User: The target is the ComN-like post-transcriptional regulator from Vagococcus.

Target sequence: MSKKISMTTNWLLKGTIKEQVKSLLKSGYTEVTEKDMLDYLVNFRWKRKQPETIQKMKEDIKKITANDYFDYQQLKAVTKVGFDDLDHLL

Starting antibody Fv: VH: EVTLKESGPALVKPTQTLTLTCTFSGFSFDTDEIQVGWIRQPPGKALEWLANIGSDDQKDYNPSLKNRLTISKDTSKNQVVLTMTNMDPVDTATYYCARTYRVVIDVWGQGTMVTVSS VL: DIQMTQSPSSLSASVGDRVTITCLASEDLDGYLAWYQQKPGKAPKLLIYAADKLESGVPSRFSGSGSGTDYTLTISSLQPEDFATYYCQQGGKVPWTFGGGTKVEIK

Modelled complex:
């Protein structure tokens, strides 16, 4: 699996990802981890267009709503049996 | 105590491949917080970052040199190896091995001078 | 790549002087900037990380400040052992890049 962000970027986003996961858990969404959020960002939300700076990445992470993540999870579950890439469904 | 020591040839001819080994002690690749990498400094000039390797074998390379660089590690020997192909006299520099904790280069080796000359 | 413009390239100062070195980045670093001291024939030594945090064992006369694209290293009272070249380095984006250095000479 090739990674789409550097080790530097991954580390710099870690705190922001942690806080956003915490926010989603407080809103009643009970099954998200920091790894899940990173996978969502790299493989879905930023797959076609990645924010150009670390600050823009952090700002975008903070905008993720529970509905955004829930919609991703539902789409991922549907495509697991018949599709290899979520990208072509959007 | 954290230490890193570079080893390799002091003299390399143009077009040859340089292989540098970094032997470290006082830490291990046991978390994603630790990276080991290479920085070089031509005589009298500024520092240039080359590459880093992390605990899960993830690698970051300076894009300007990516086609020439390979970084690898052998955790059983506490070693990190840099290979740089097609050496040129402009690559003459002191090469440093260094540890990164999170995104901060916090410990440097003493460096090894590599001269590229006919 | 993020360009790091360091100034001045050299300076001369007396023991006890306050010395200020600046580093300008071509884009916002979000505070991910480090300062290093390098003496002739030696490896660089970390002084300041995260723009303003002092590395363990570094004398308190060294301090860092700044945000965004503008960063400053200050030596509040220059000592004879501070004769060295100083480098800034951004750690916010690969490739990590360094400033061109500031050589501090004692008058």
């Amino acid at each position: 699996m090739s990674k789409k962000i550097s080790m530097t970027t991954n580390w710099l986003l870690k705190g922001t990802i942690k806080e956003q996961v915490k926010s989603l858990l407080k809103s009643g969404y009970t099954e998200v981890t920091e790894k899940d959020m990173l996978d969502y960002l790299v493989n879905f939300r930023w797959k076609r267009k990645q924010p150009e700076t670390i600050q823009k990445m952090k700002e975008d992470i903070k905008k993720i709503t529970a509905n955004d993540y829930f919609d991703y999870q539902q789409l991922k579950a549907v495509t697991k049996v018949g599709f290899d890439d979520l990208d072509h469904l959007l | 105590e954290v230490t890193l020591k570079e080893s390799g040839p002091a003299l390399v001819k143009p077009t040859q491949t340089l292989t540098l080994t970094c032997t470290f002690s006082g830490f291990s690749f046991d978390t994603d917080e630790i990276q080991v990498g290479w920085i070089r400094q031509p005589p009298g000039k500024a520092l240039e970052w080359l590459a880093n390797i992390g605990s899960d074998d993830q690698k970051d390379y300076n894009p300007s040199l990516k086609n020439r660089l390979t970084i690898s590690k052998d955790t059983s020997k506490n070693q990190v190896v840099l290979t740089m192909t097609n050496m040129d006299p402009v690559d003459t520099a002191t090469y440093y091995c260094a540890r990164t904790y999170r995104v901060v280069i916090d410990v440097w080796g003493q460096g090894t001078m590599v001269t590229v000359s006919s | 790549d993020i360009q790091m413009t360091q100034s001045p390239s050299s300076l001369s100062a007396s023991v006890g002087d306050r010395v200020t070195i600046t580093c300008l980045a071509s884009e916002d670093l979000d505070g991910y900037l480090a300062w290093y001291q390098q003496k002739p024939g030696k490896a660089p030594k970390l002084l300041i990380y995260a723009a303003d945090k002092l590395e363990s064992g570094v004398p308190s006369r060294f301090s860092g400040s700044g945000s965004g694209t503008d960063y400053t290293l200050t030596i509040s009272s220059l000592q004879p052992e501070d004769f060295a070249t100083y480098y800034c380095q951004q750690g916010g984006k690969v490739p990590w890049t360094f400033g061109g250095g500031t050589k501090v000479e004692i008058k």

Reply: Every structure and binding outcome here is a computed prediction, not a measurement.

User: With each chain numbered sequentially, the first round is Q to W at heavy position 35. Is the target predicted to be bound less tightly?

Reply: No, more tightly, by prediction. In CDR-H1, Q35 rests against target M7 alone, whereas W35 reaches M7, T8 and W11. The broad indole probably covers this largely nonpolar helical patch better. Heavy D60 also gains a hydrogen bond to the target T8 backbone, while heavy V103 loses its packing against T8. This variant becomes the baseline.

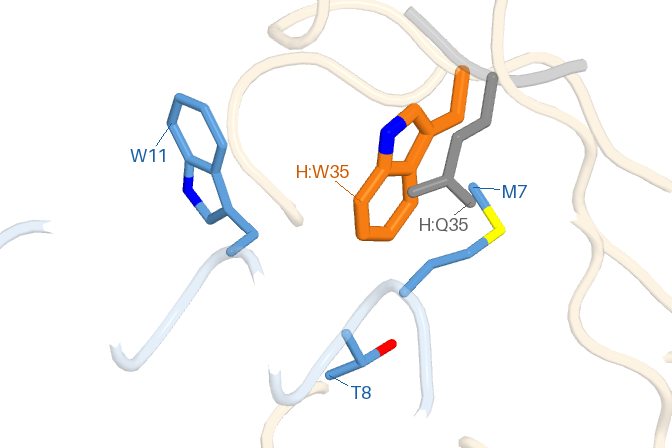
Q to W at heavy position 35, with the old side chain gray, the new one orange, and target M7, T8 and W11 blue. Here and below, any dashes link polar atoms that lie close in one sampled model; only those that persist from model to model count as bonds in the text.

User: Classify the predicted effect on binding of R to K at heavy position 102: increased, decreased or unchanged.

Reply: About unchanged in the prediction. Either side chain in CDR-H3 lies against target W11, plausibly because both offer a long, positively charged arm to its ring. Light D30 picks up contact with target Q55, without evident benefit. The baseline keeps R102.

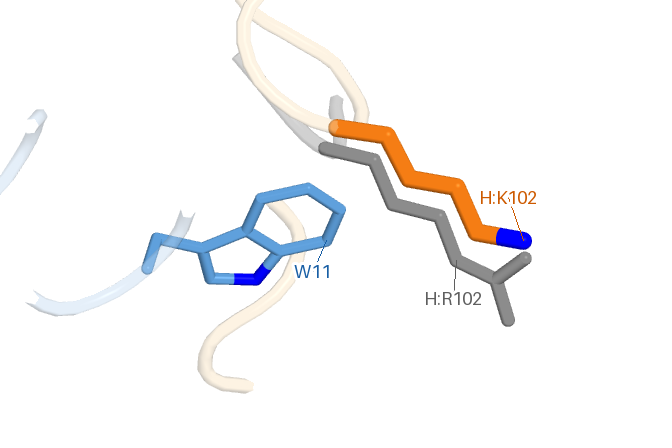
R to K at heavy position 102, beside target W11.

User: Does D to G at heavy position 60 give a stronger or weaker predicted binder than the baseline?

Reply: A far weaker predicted binder. D60, in CDR-H2, sits against target S6 and M7 and hydrogen bonds to the backbone of M7 and T8, plus the T8 side chain. A carboxylate suits the start of a helix, where backbone NH groups lack partners. Glycine cannot supply such a cap, and the variant has no reliable placement on the target. D60 stays.

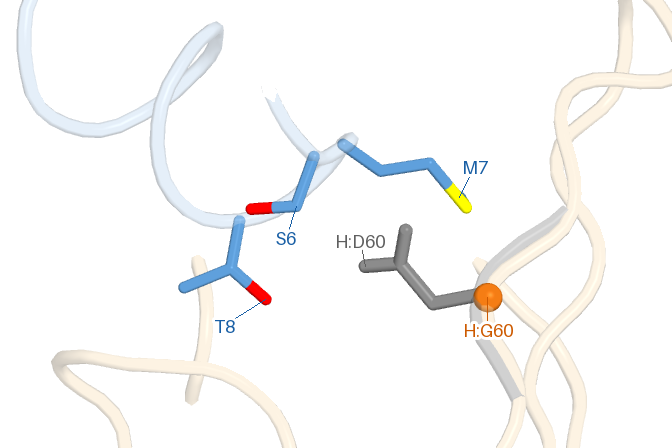
D to G at heavy position 60, laid onto the earlier design's pose, with target S6, M7 and T8.

User: Tell me whether W to P at light position 96 affects binding.

Reply: It seems to: predicted binding weakens sharply. W96, in CDR-L3, hydrogen bonds to target T8. Proline has no equivalent donor and may reshape the loop, though the modelled complex is too uncertain to show this. The baseline keeps W96.

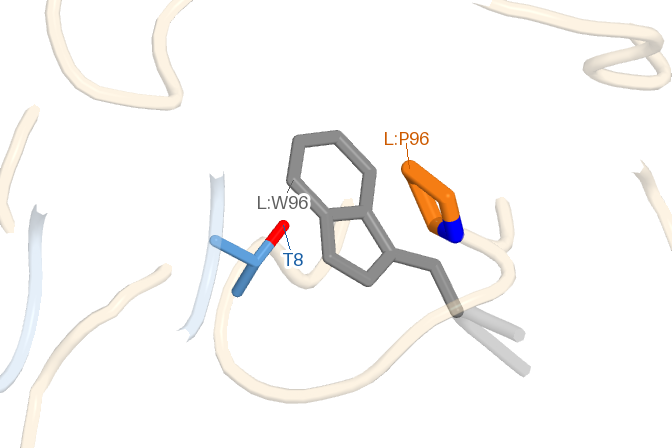
W to P at light position 96, beside target T8.

User: Will the target be bound less tightly after D to W at heavy position 60?

Reply: Yes, far less tightly, according to the prediction. No dependable arrangement emerges. Tryptophan lacks the oxygens with which aspartate engages target M7 and T8, and extra surface apparently cannot replace them. D60 remains.

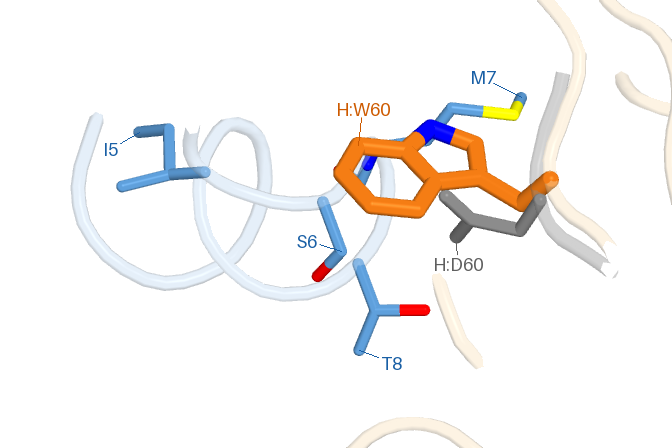
D to W at heavy position 60, overlaid on the earlier design's pose, with target I5, S6, M7 and T8.

User: Is binding increased, decreased or unchanged by N to L at heavy position 52?

Reply: Predicted binding is decreased. Both versions of this CDR-H2 residue touch target M7. Elsewhere, light E27 gains contact with target T53, but heavy V103 loses its packing against target W11. That loss may outweigh the gain, so a more hydrophobic neighbor for methionine is no automatic advantage. N52 stays.

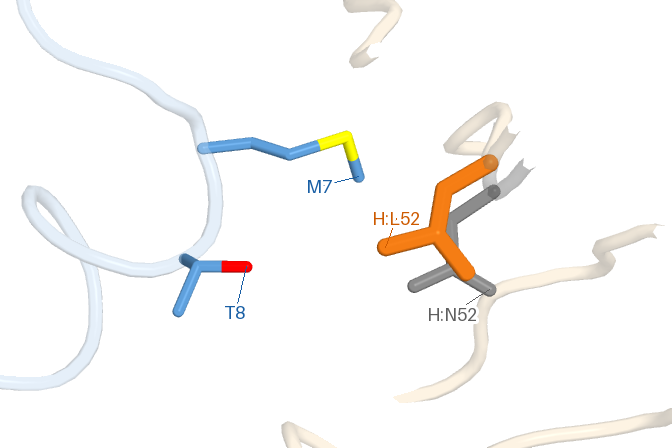
N to L at heavy position 52, with target M7 and T8.

User: Which better describes the variant with G to E at light position 92, a stronger binder or a weaker one?

Reply: A much weaker one, as modelled. G92, in CDR-L3, just grazes target T8, L12 and I54. The variant cannot be placed with confidence; a likely reason is that glutamate brings bulk and charge into a close, mostly nonpolar spot. The baseline is unchanged.

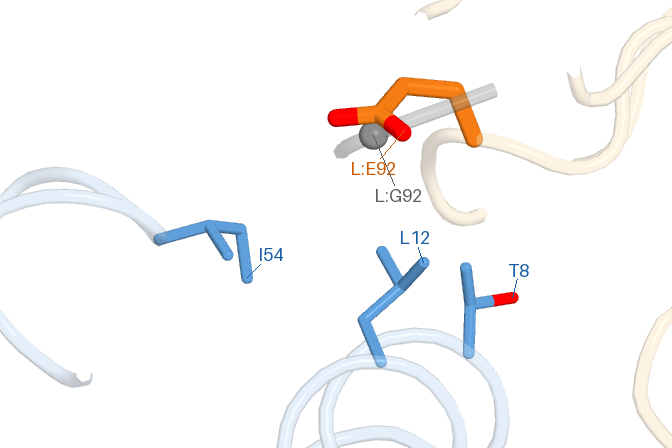
G to E at light position 92, with target T8, L12 and I54.

User: Does D to R at heavy position 60 affect binding?

Reply: It seems to: computed binding falls steeply. There is no trustworthy structure to inspect, but arginine is long, positive and a hydrogen bond donor, presumably a poor partner for the target backbone NH groups at M7 and T8. The baseline keeps D60.

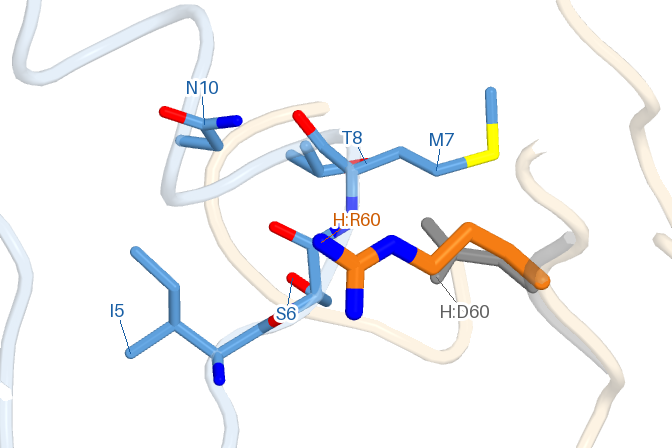
D to R at heavy position 60, laid onto the earlier design's pose, with target I5, S6, M7, T8 and N10.

User: This round is D to Y at light position 28. Will the target be held less tightly?

Reply: No, about equally tightly in the prediction. D28, in CDR-L1, only brushes target Q55, and Y28 makes no consistent contact. Target K58 loses both its salt bridge to light D30 and its hydrogen bond to light Y32, which suggests these links are not decisive. The substitution is not carried forward.

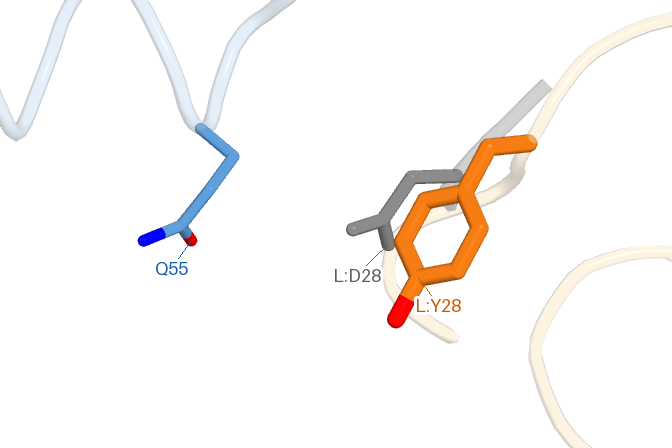
D to Y at light position 28, beside target Q55.

User: How would you classify binding after G to R at light position 91: increased, decreased or unchanged?

Reply: Greatly decreased, by prediction. G91, in CDR-L3, makes glancing contact with target T8 and L12. Arginine yields no convincing complex, perhaps because its long, charged side chain cannot be accommodated so near the helix. The baseline stands.

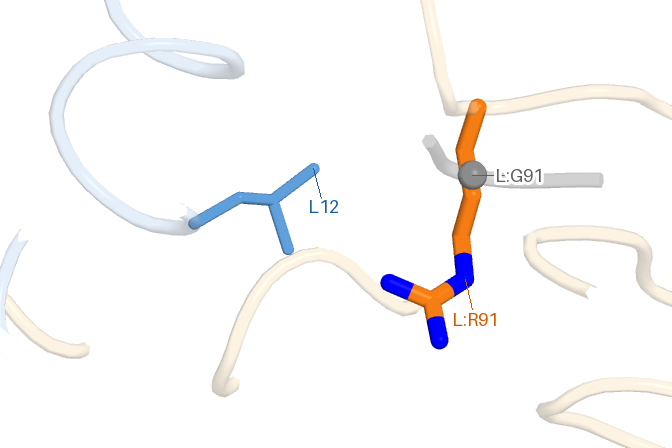
G to R at light position 91, beside target L12.

User: Is the binder stronger or weaker with V to L at light position 94?

Reply: It is predicted to be far weaker. V94, in CDR-L3, rests against target S6, while the leucine variant has no reliable placement. The shorter, beta-branched valine may fit the space or support the loop better, but that contact alone does not explain so large a drop. V94 stays.

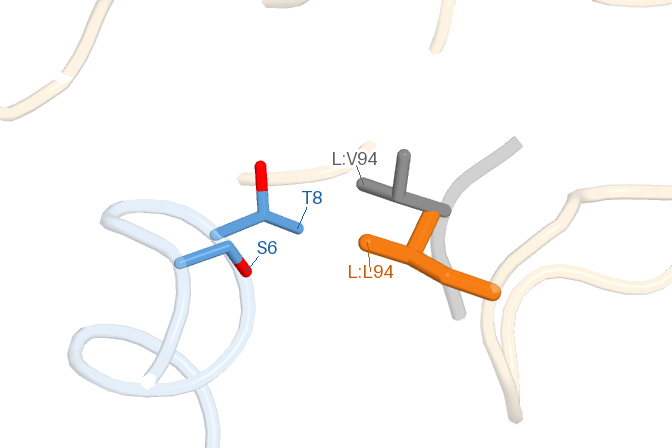
V to L at light position 94, with target S6 and T8.

User: Tell me whether G to A at light position 92 changes binding.

Reply: It seems to: predicted binding improves. Alanine skims target T8, L12 and I54 just as glycine does, so the contacts do not explain the gain. A methyl group may steady the loop or fill a little space without the bulk and charge of glutamate. A92 joins heavy W35 in the baseline.

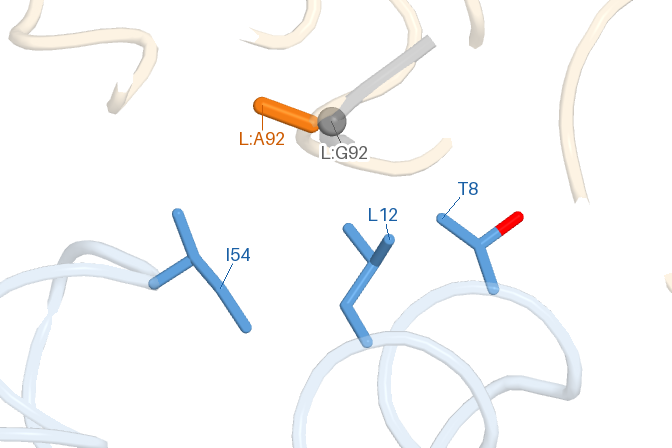
G to A at light position 92, with target T8, L12 and I54.

User: Will G to S at light position 91 leave the target less tightly bound?

Reply: No, more tightly bound, as computed. Like glycine, S91 only grazes target T8 and L12. However, light W96 now packs against T8, and the hydrogen bond from heavy D60 to the T8 side chain, seen in an earlier baseline, reappears. Serine may help seat the interface while fitting where arginine apparently cannot. This variant becomes the baseline.

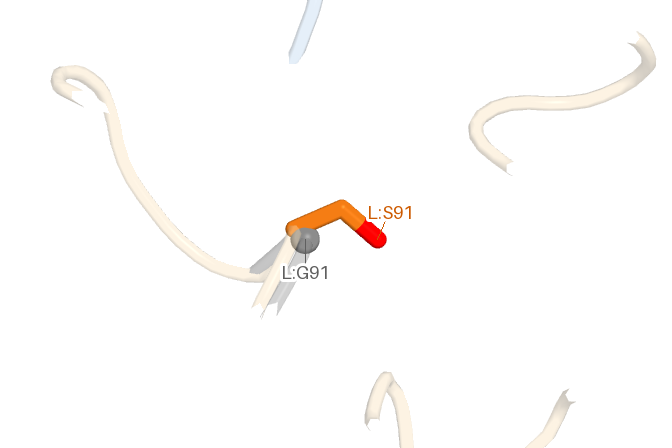
G to S at light position 91, with no target residue close enough to be drawn.

User: Classify the effect on binding of D to M at heavy position 60.

Reply: Predicted binding is greatly decreased, and the complex is left uncertain. Methionine could offer packing against target M7, but cannot reproduce aspartate's hydrogen bonds. With glycine, tryptophan and arginine faring similarly, loss of the carboxylate is the likeliest shared cause. D60 stays.

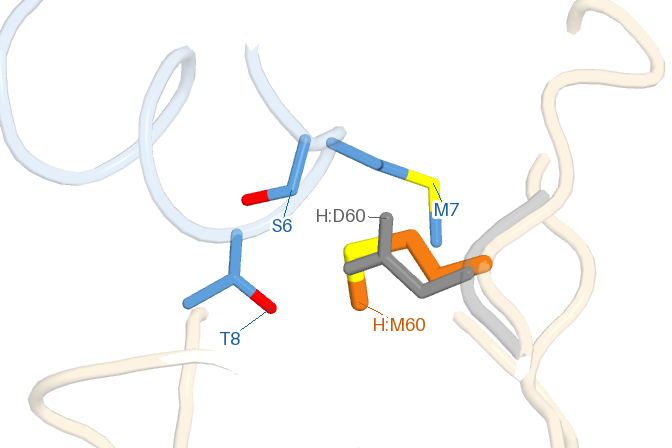
D to M at heavy position 60, overlaid on the earlier design's pose, with target S6, M7 and T8.

User: Does K to I at heavy position 59 make a stronger binder than the baseline, or a weaker one?

Reply: Neither; it is expected to bind about equivalently. Both residues at this CDR-H2 position make only marginal contact with target M7, so the side chain probably contributes little. Neighboring heavy D60 loses its packing against target S6 at no apparent cost. The baseline keeps K59.

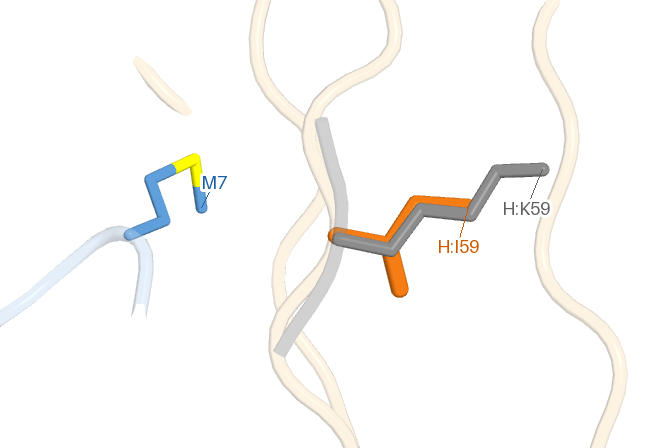
K to I at heavy position 59, beside target M7.

User: This round is E to D at heavy position 33. Does it affect binding?

Reply: It doesn't appear to in the prediction. In the baseline, E33 of CDR-H1 just brushes target W11, whereas D33 hydrogen bonds to W11 and forms a salt bridge with target K14. The new contacts bring no clear advantage, possibly because these polar groups give up favorable interactions with water to make them. E33 stays.

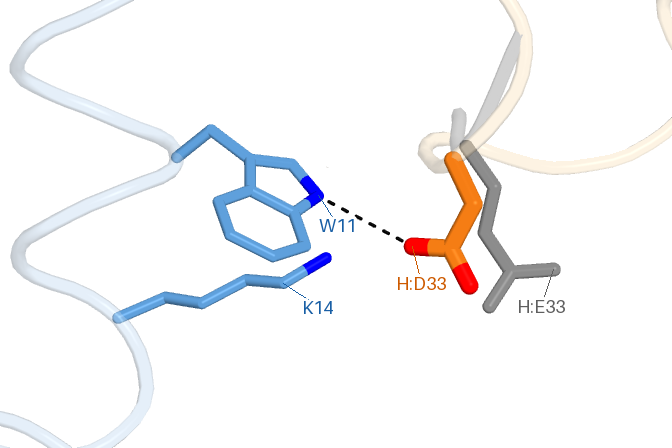
E to D at heavy position 33, with target W11 and K14.

User: Will the target be bound less tightly after V to W at heavy position 103?

Reply: Yes, far less tightly, as modelled. V103, in CDR-H3, nestles against target W11 and L12, a natural setting for a compact hydrophobic residue. Tryptophan is probably too large there, though without a dependable structure that remains an inference. The baseline keeps V103.

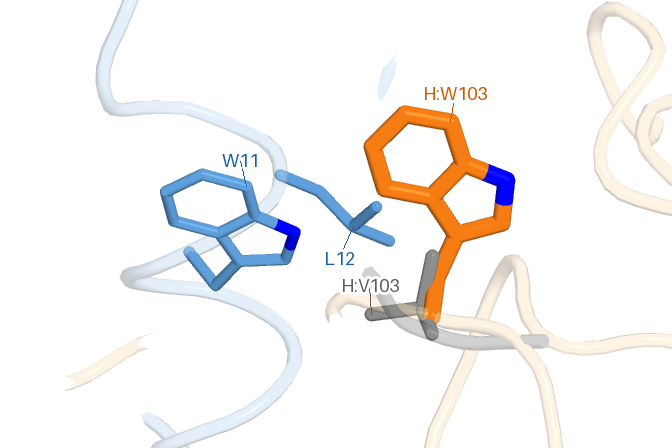
V to W at heavy position 103, with target W11 and L12.

User: Is binding increased, decreased or unchanged by Q to E at heavy position 58?

Reply: Essentially unchanged, by prediction. Both residues in CDR-H2 lie against target M7. Their shapes are nearly identical, and the contact seems to depend more on shape than on charge. Q58 stays.

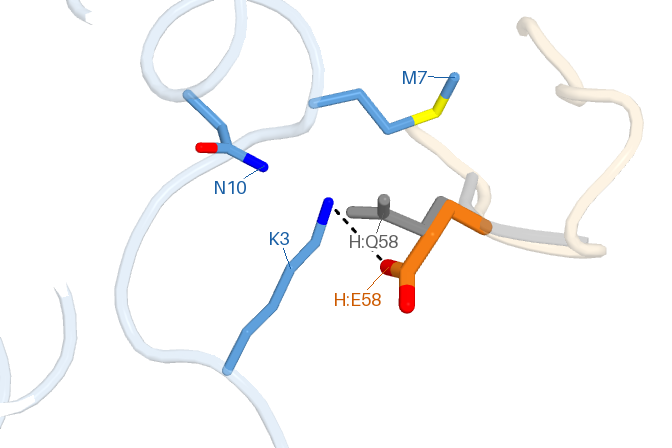
Q to E at heavy position 58, with target K3, M7 and N10.

User: Which design ranks best overall?

Reply: The one combining Q to W at heavy position 35, G to S at light position 91 and G to A at light position 92. Its predicted binding is far better than the starting design's, and its interface is modelled with confidence.

Its sequences are: VH: EVTLKESGPALVKPTQTLTLTCTFSGFSFDTDEIWVGWIRQPPGKALEWLANIGSDDQKDYNPSLKNRLTISKDTSKNQVVLTMTNMDPVDTATYYCARTYRVVIDVWGQGTMVTVSS VL: DIQMTQSPSSLSASVGDRVTITCLASEDLDGYLAWYQQKPGKAPKLLIYAADKLESGVPSRFSGSGSGTDYTLTISSLQPEDFATYYCQQSAKVPWTFGGGTKVEIK

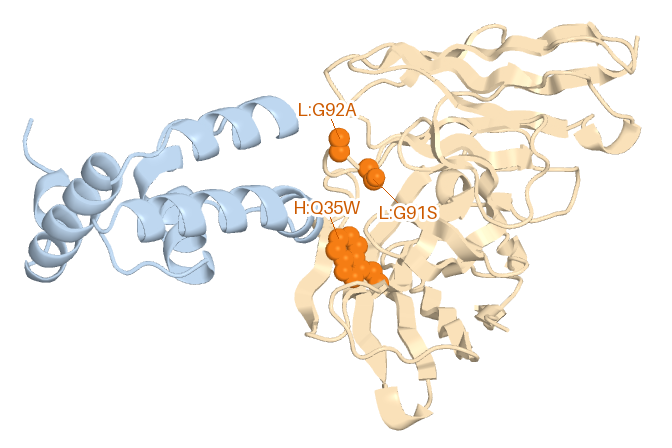
The whole final complex, with the target pale blue, the binder pale orange and the side chains that differ from the start as orange spheres.

User: What does this target want from a binder?

Reply: The predictions favor a polar anchor at the start of the target helix bearing M7 and T8, with well-fitted nonpolar packing along its face. The anchor is a short carboxylate at heavy 60, joined by light W96, which hydrogen bonds to target T8. For packing, they favor a large aromatic at heavy 35 across target M7, T8 and W11, and compact valines at heavy 103, against target W11 and L12, and light 94, against target S6. At light 91 and 92, serine and alanine respectively do better than glycine.

Other positions look more forgiving. The substitutions at heavy 33, 58, 59 and 102 and light 28 leave predicted binding about level. Heavy D32 and light D30 pair with target K14 and K58 respectively, but variants that add a salt bridge to K14 or lose the one to K58 rank much the same.

The predictions argue against replacing heavy D60, putting proline at light 96 or leucine at heavy 52, enlarging either valine, and placing long, charged side chains at light 91 or 92.